The target is a bacterial coiled coil domain-containing protein: MSEKEAYEKKLQAQLDEWNSEIDKLKAKADKAEADAQLEYYQQIDALREKQEKSNQKLDELKSASDDAWKDLKTGIDSALDSLGRSLESAKSRFK

The starting binder is a nanobody, numbered sequentially along its chain: QVQLVESGGGLVQPGGSLRLSCAASGSLFQLSDMGWYRQAPGKQRELVAHIEKFGLTDYADSVKGRFTISRDNAKNTVYLQMNSLKPEDTAVYYCNEKDKRYDDDTGEPLEPIESWGQGTQVTVSS

Structure prediction before any mutation:
Amino acid sequence: MSEKEAYEKKLQAQLDEWNSEIDKLKAKADKAEADAQLEYYQQIDALREKQEKSNQKLDELKSASDDAWKDLKTGIDSALDSLGRSLESAKSRFK
Amino acid sequence: QVQLVESGGGLVQPGGSLRLSCAASGSLFQLSDMGWYRQAPGKQRELVAHIEKFGLTDYADSVKGRFTISRDNAKNTVYLQMNSLKPEDTAVYYCNEKDKRYDDDTGEPLEPIESWGQGTQVTVSS
């Protein structure tokens, strides 16, 4: 397995885990009182946007050649950093 | 600030094995790069092994094939499996955490926040 393929697998696994966590937050929002639900759904929408951006970066990686894929690492790292931090913030708020 | 606590050091014979652990306190461990450094008396601190937040690893030439860095994000812990130990591996081993950050608007890298543990002694002696 190449270094690129190993990186792809680890990124995909991380995104799958975070996707599951976003689904759990959606379930919590669905059970929340009405006056909290608007804010929770707004945060979930923001998370879904970052999730889509991260998926697009992973798709770019999968399509990149073995010669060029390392040029994508900063953009991937930035996108996943944004999603991960936003998810942790949301988790602390959804009580 | 992240606090890092190393454990697993000790005295071992040449050819032996040790497993170092570094427990991090902090909610964002999964977004940090982690590393092991070592310093022998009278020498400069040197990189031993590095693991990126998404799992890519790098090793000093002197330890390749003998040492393995790994991380467990659920336990906020990074490990160093040290096999085929040599007297030259004798040092204080330090855990290092780098929290790389990015500007939300531009995506440009910000100055990383770096943290160090207090160290754990590894002695390889017959």
């Amino acid at each position: 397995m190449s270094e690129k393929e190993a990186y792809e697998k680890k990124l995909q696994a991380q995104l799958d885990e975070w996707n599951s966590e976003i689904d759990k937050l959606k379930a919590k929002a669905d059970k929340a009182e009405a006056d909290a639900q608007l804010e929770y759904y707004q945060q979930i929408d923001a998370l879904r946007e970052k999730q889509e951006k991260s998926n697009q970066k992973l798709d770019e990686l999968k399509s990149a050649s073995d010669d060029a894929w390392k040029d994508l690492k900063t953009g991937i790292d930035s996108a996943l950093d944004s999603l991960g931090r936003s998810l942790e913030s949301a988790k602390s708020r959804f009580k | 600030q992240v606090q890092l606590v190393e454990s697993g050091g000790g005295l071992v014979q040449p050819g032996g094995s040790l497993r170092l652990s570094c427990a991090a306190s902090g909610s964002l461990f999964q977004l940090s790069d982690m590393g092991w450094y070592r310093q022998a008396p009278g020498k400069q601190r040197e990189l031993v092994a590095h693991i990126e937040k998404f799992g890519l690893t790098d090793y000093a030439d002197s330890v390749k094939g003998r040492f393995t860095i790994s991380r467990d994000n659920a336990k906020n812990t990074v490990y160093l499996q040290m096999n085929s130990l040599k007297p030259e591996d004798t040092a204080v081993y330090y855990c290092n955490e780098k929290d790389k950050r990015y500007d939300d608007d531009t995506g440009e890298p910000l100055e990383p926040i770096e943290s160090w543990g207090q160290g754990t002694q590894v002695t390889v002696s017959s």

Every structure and every verdict on binding here comes from computation, with nothing measured.

## Q30Y

Q: The binder's Q30, in CDR1, rests on target W18 and hydrogen-bonds to E88. Does Q30Y favour or disfavour binding?

A: It favours predicted binding, so this variant becomes the reference, the best design so far, on which further mutations are made. Y30 packs against and hydrogen-bonds to both W18 and E88. A ring with a polar tip probably suits this mixed aromatic and acidic patch.

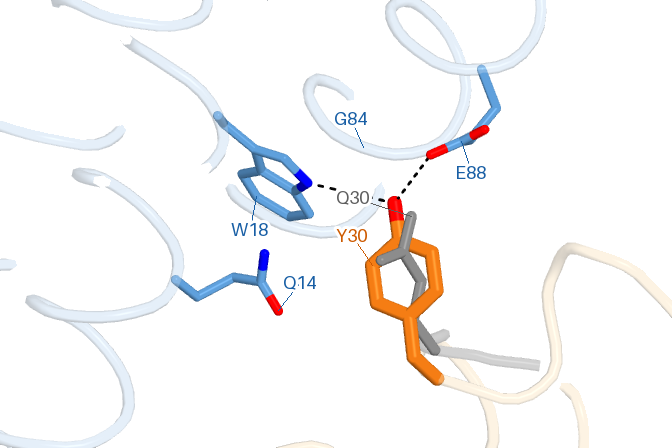
Q30Y beside target W18 and E88, with the old side chain gray, the new one orange and target residues blue. In every panel, a dashed line is a polar contact in that particular model; the text goes by what most predictions agree on, which may be fewer bonds.

## L28F

Q: L28, also in CDR1, lies against target E88. Does the L28F variant gain or lose affinity?

A: It loses a great deal of predicted affinity. F28 touches both R85 and E88, but binder Y30 loses its hydrogen bond to W18, and binder L56 leaves W69 and K73. The larger ring may shift how the whole nanobody sits.

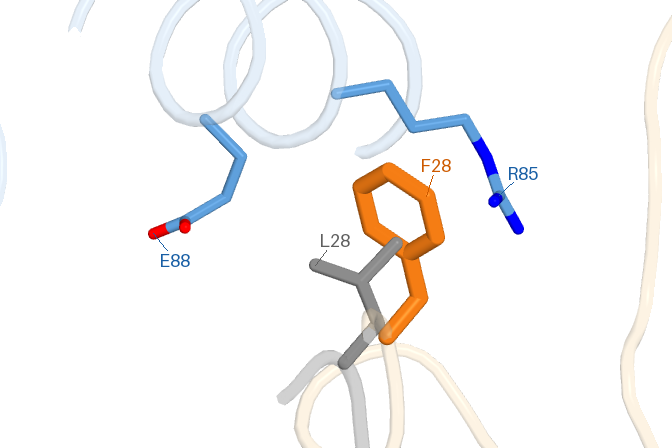
L28F with target R85 and E88.

## D99N

Q: In CDR3, D99 forms a salt bridge with target R85. Does D99N damage the interface?

A: No, predicted binding holds about level, and the reference keeps D99. N99 hydrogen-bonds to R85, and binder L31 gains a backbone hydrogen bond to that arginine, which may offset the lost charge pair.

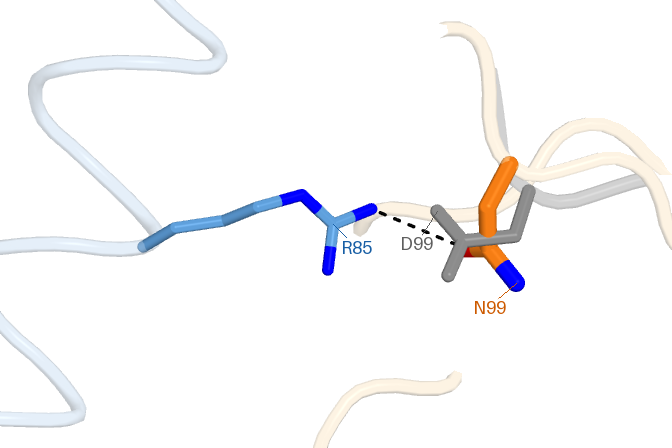
D99N with target R85.

## L56F

Q: L56, in CDR2, sits among target E3, Y7, W69 and K73. Is L56F an upgrade over the reference?

A: No, it is a large predicted downgrade. F56 keeps E3 and Y7 but loses W69 and K73. A flat ring apparently cannot nestle between these helices as leucine does.

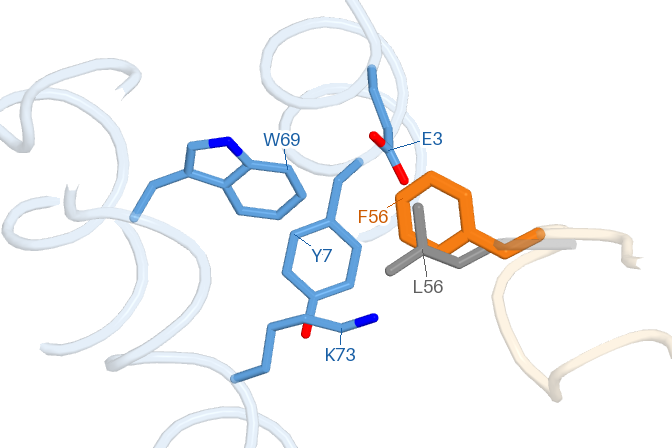
L56F among target E3, Y7, W69 and K73.

## Y30F

Q: The binder's Y30 packs against and hydrogen-bonds to target W18 and E88. How does Y30F bind compared with the reference?

A: It is predicted to bind more weakly. The ring still meets both residues, but the hydrogen bonds vanish and binder L56 slips off W69 and K73. Since only the hydroxyl is removed, that group seems to help anchor the loop.

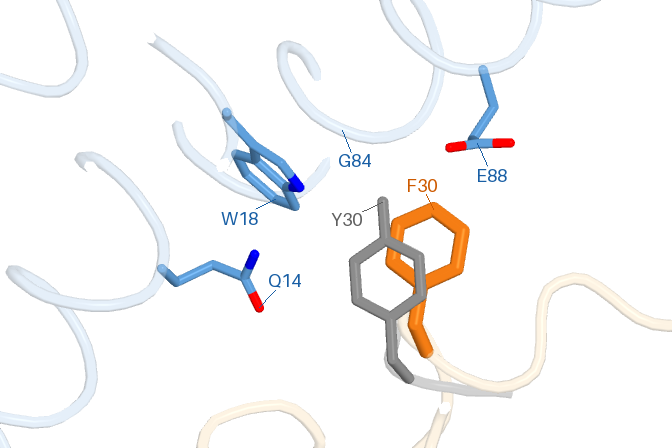
Y30F beside target W18 and E88.

## Y30F, Y102L and P109K

Q: Y30 holds target W18 and E88. In CDR3, Y102 hydrogen-bonds to target D77 and lies along D77, S78 and D81, while P109 touches T74. Is binding worse or better with Y30F, Y102L and P109K?

A: Far worse in the prediction, with no reliable binding arrangement. Removing two hydrogen-bonding tyrosines is a plausible cause, but the blame cannot be divided among the mutations.

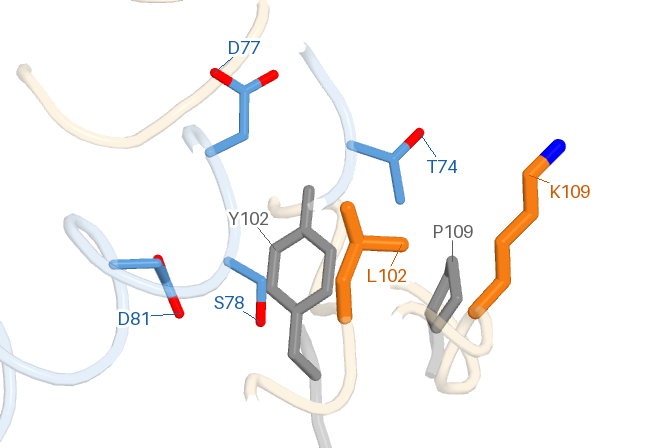
Y102L and P109K with target T74, D77, S78 and D81.

## L28I, K53R and D99Q

Q: L28 touches target E88, K53 in CDR2 pairs with target D77, and D99 pairs with R85. Do L28I, K53R and D99Q together favour or disfavour binding?

A: They favour predicted binding, and all three enter the reference. I28 stays on E88, while Q99 only grazes R85. R53 forms salt bridges with both D77 and D81 and hydrogen-bonds to the D77 backbone, despite nearing the positive R85. Binder K100 also pairs with D77. Arginine's broad charged end may suit two acids a helical turn apart, though no mutation is tested alone.

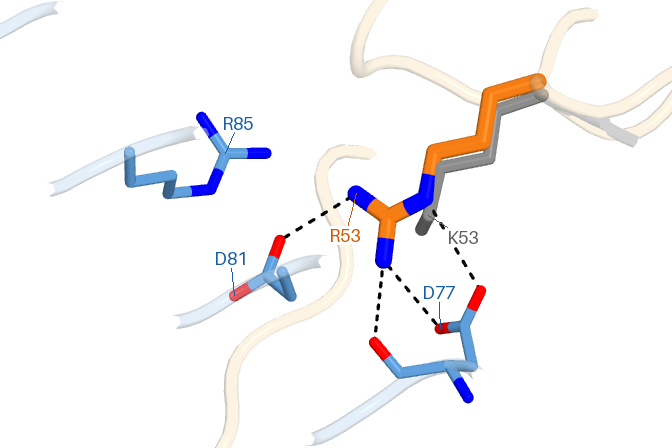
K53R with target D77, D81 and R85.

## L31F, F54Y and Y102R

Q: L31 in CDR1 contacts target W18, G84 and R85; F54 in CDR2 contacts Y7, L11, Q14 and L80; Y102 contacts D77, S78 and D81. Does combining L31F, F54Y and Y102R gain or lose affinity?

A: Predicted affinity falls sharply, and no dependable complex emerges. Central contacts in all three loops change at once, so this variant cannot identify a culprit.

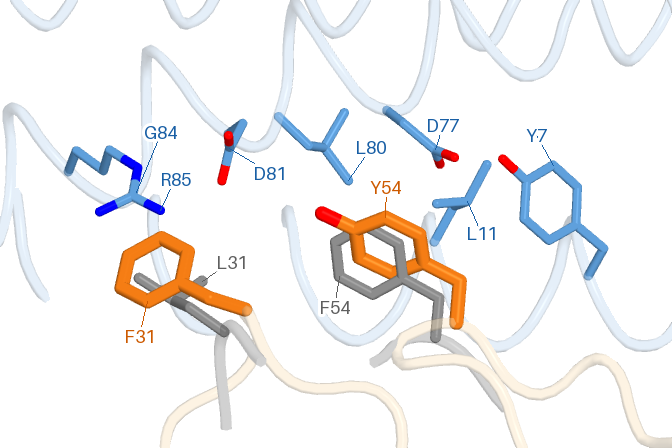
F54Y and L31F with target Y7, L11, L80, G84 and R85.

## L56I

Q: The binder's L56 spans target E3, Y7, W69 and K73. Does L56I damage the interface?

A: Yes, predicted binding suffers. I56 reaches only Y7, and target D77 loses its salt bridge with R53 and its hydrogen bond with Y102. Isoleucine matches leucine in size but branches nearer the backbone, so shape appears to matter here.

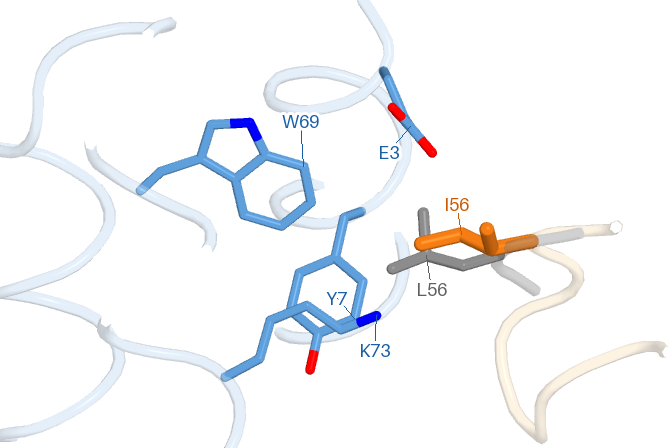
L56I among target E3, Y7, W69 and K73.

## Y102R

Q: The binder's Y102 lies along target D77, S78 and D81, hydrogen-bonding to D77. Is Y102R an upgrade?

A: No, the prediction is a steep downgrade. R102 pairs with neither aspartate, instead touching S78 and S82 and hydrogen-bonding to the S78 backbone. Binder R53 also stops packing against D81. Tyrosine's flat ring and hydroxyl probably fit this surface better than a flexible positive chain.

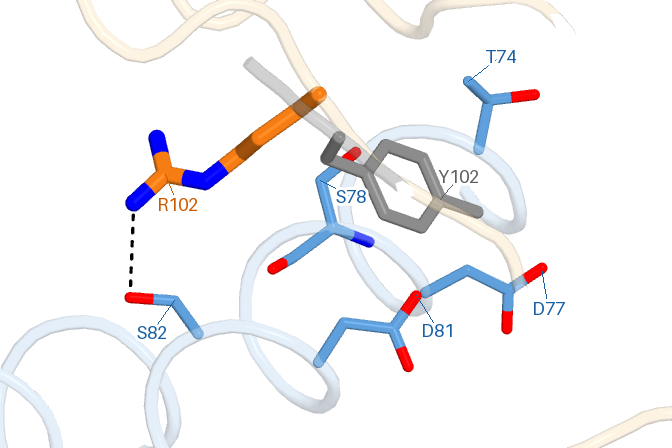
Y102R with target D77, S78, D81 and S82.

## Q99R, Y102L and G107K

Q: In CDR3, Q99 grazes target R85, Y102 covers D77, S78 and D81, and G107 just brushes S78. How does a variant with Q99R, Y102L and G107K compare with the reference?

A: It is predicted to bind far more weakly. R99 pairs with D81 but approaches the like-charged R85, and binder R53 loses its D81 bridge. L102 moves to T74, G75 and S78, while K107 finds no lasting partner. Competition for D81 and the missing tyrosine may both contribute.

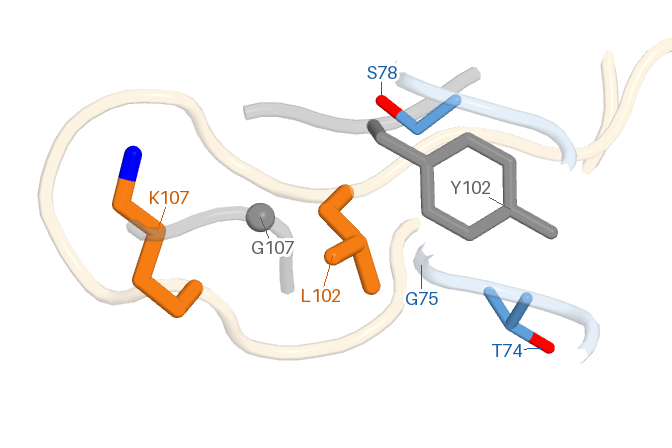
Y102L and G107K near target T74, G75 and S78, with the old binder laid onto the new pose.

## L31Y

Q: The binder's L31 nestles against target W18, G84 and R85. Is binding worse or better with L31Y?

A: Much worse, as modelled. Y31 keeps W18 and G84 but loses R85. Neighbouring Y30 loses both hydrogen bonds, and I28 leaves E88. The space over the target's glycine may accept leucine yet be too tight for a ring.

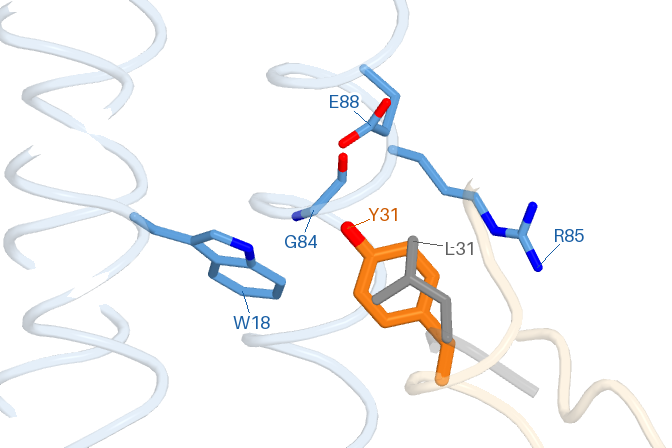
L31Y with target W18, G84, R85 and E88.

## F54E

Q: The binder's F54 rests on target Y7, L11, Q14 and L80. Does F54E favour or disfavour binding?

A: It strongly disfavours predicted binding, leaving no trustworthy placement on the target. Glutamate presumably removes hydrophobic packing and pushes a charge onto a largely greasy patch near the acidic D77.

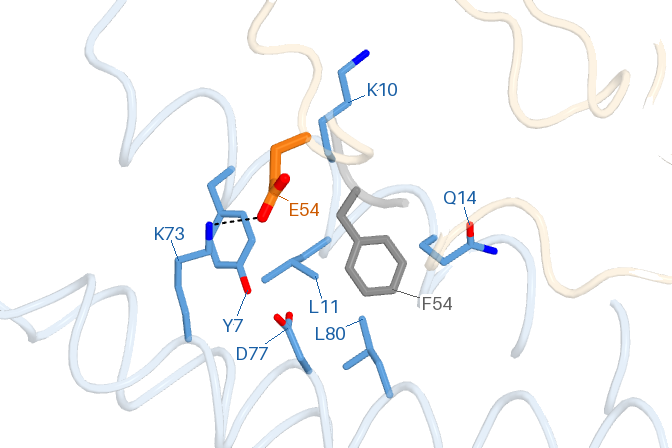
F54E with target Y7, L11, Q14, D77 and L80.

## L31F

Q: The reference's L31 contacts target W18, G84 and R85. Does L31F on its own gain or lose affinity?

A: It loses heavily in predicted affinity. Like tyrosine, F31 keeps W18 and G84, gives up R85 and costs Y30 both hydrogen bonds. The shared pattern points to the ring's bulk as the likely problem, with or without a hydroxyl.

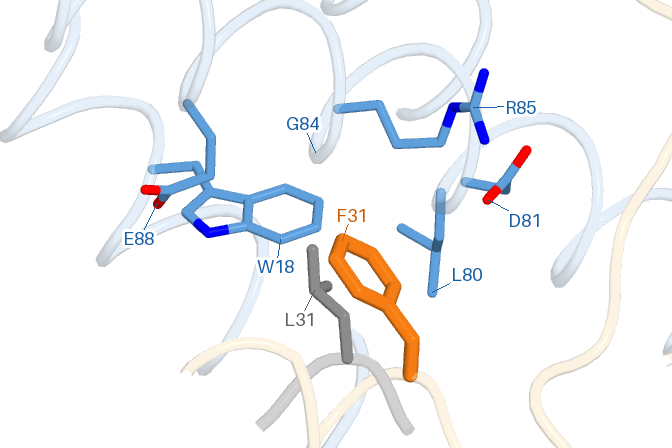
L31F with target W18, G84, R85 and E88.

## Y30N, L31Y and G55E

Q: Y30 engages target Q14, W18 and E88, L31 touches W18, G84 and R85, and G55 in CDR2 has no stable contact. Do Y30N, L31Y and G55E damage the interface?

A: Yes, predicted binding suffers badly. N30 holds nothing steadily, Y31 keeps only W18, and binder R53 lets go of D77. New salt bridges, from E55 to target K10 and from binder D104 to R85, apparently cannot compensate. L31Y is already costly alone, so the other two mutations remain hard to judge.

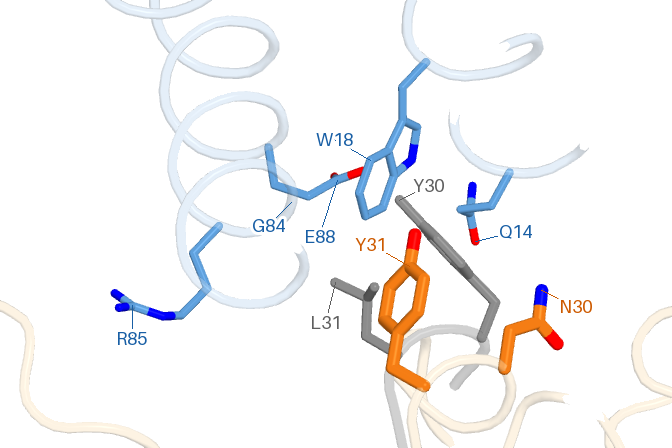
L31Y and Y30N with target Q14, W18, G84, R85 and E88.

## T57I

Q: T57, in CDR2, makes no lasting contact with the target. Is T57I an upgrade?

A: Yes, it is a predicted upgrade and joins the reference. I57 makes no steady contact either, though binder F54 now reaches W18 and R53 loses its hydrogen bond to the D77 backbone. The contacts do not clearly explain the gain; an indirect effect on loop shape is possible.

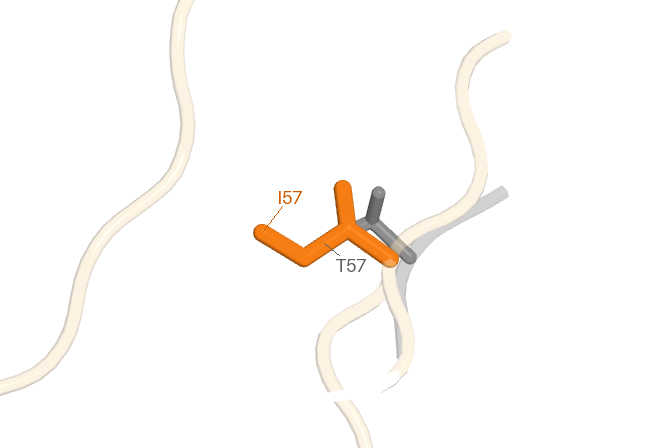
T57I, with no target residue close enough to be drawn.

## Y30L

Q: The binder's Y30 packs against target Q14, W18 and E88 and hydrogen-bonds to the latter two. How does Y30L bind compared with the reference?

A: Far more weakly, according to the prediction. L30 retains only W18, and binder L56 again leaves W69 and K73. Leucine lacks both the ring and the hydroxyl, which probably explains why it cannot span this patch.

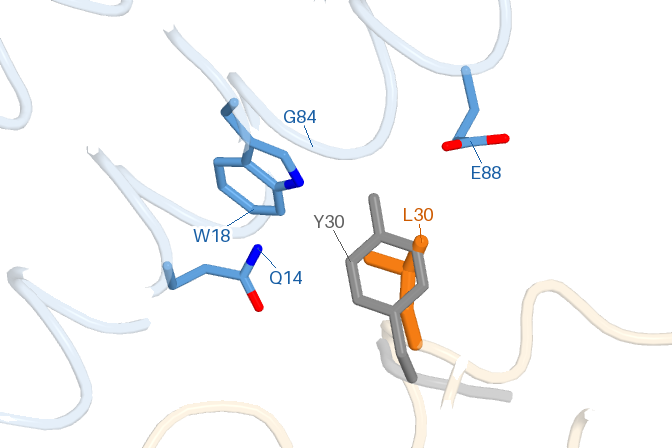
Y30L with target Q14, W18 and E88.

## Y30R, R53L and Y102D

Q: Y30 grips target W18 and E88, R53 bridges D77 and D81, and Y102 lies over those same acids. Is binding worse or better with Y30R, R53L and Y102D?

A: Predicted binding is far worse, with no convincing docked structure. The variant removes both tyrosines and the arginine's salt bridges, and puts an acid opposite acids. Any of these could contribute.

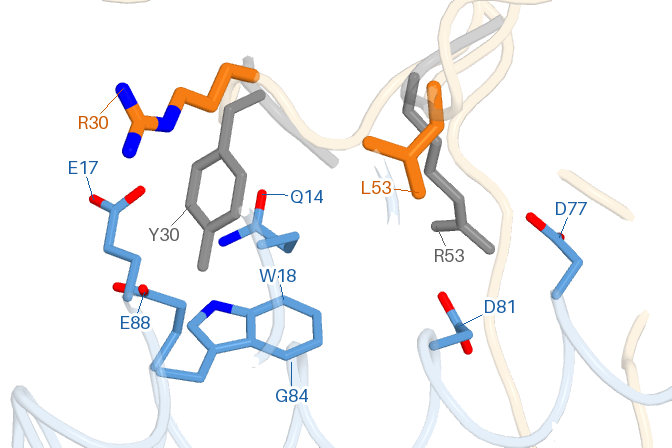
Y30R and R53L near target W18, D77, D81 and E88, with the variant laid onto the earlier design's pose.

## P109T

Q: P109, in CDR3, leans on target T74. Does P109T favour or disfavour binding?

A: It does neither appreciably in the prediction, so P109 stays. T109 scarcely reaches T74, suggesting that this contact contributes little.

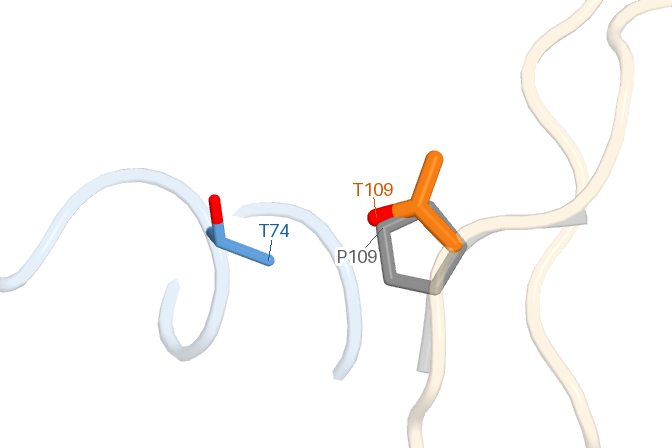
P109T with target T74.

## What the target wants

The best design carries L28I, Q30Y, K53R, T57I and D99Q, and is predicted to bind far better than the start, with a confidently modelled interface: QVQLVESGGGLVQPGGSLRLSCAASGSIFYLSDMGWYRQAPGKQRELVAHIERFGLIDYADSVKGRFTISRDNAKNTVYLQMNSLKPEDTAVYYCNEKQKRYDDDTGEPLEPIESWGQGTQVTVSS

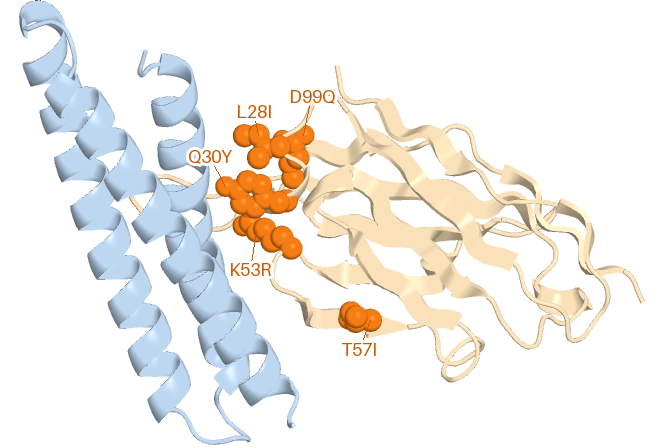
The final complex, target pale blue and binder pale orange, with side chains that differ from the start as orange spheres.

In CDR1, the predictions favour tyrosine at 30, offering a ring and hydroxyl to target W18 and E88, flanked by aliphatic side chains: leucine at 31 over G84, and isoleucine or leucine at 28.

In CDR2, they favour phenylalanine at 54 against target L11, W18 and L80, and leucine at 56 among E3, Y7, W69 and K73. The best design also has R53 bridging target D77 and D81, though arginine's benefit is never isolated, and E52 paired with K73, which is never varied. Isoleucine at 57 appears to help indirectly.

In CDR3, they favour tyrosine at 102 along target D77, S78 and D81. Position 99 tolerates a neutral amide, and 109 tolerates threonine.

The predictions argue against aromatic rings at 28, 31 or 56, isoleucine at 56, an acid at 54, and replacing either key tyrosine. New salt bridges do not rescue the variants that disrupt this close fit.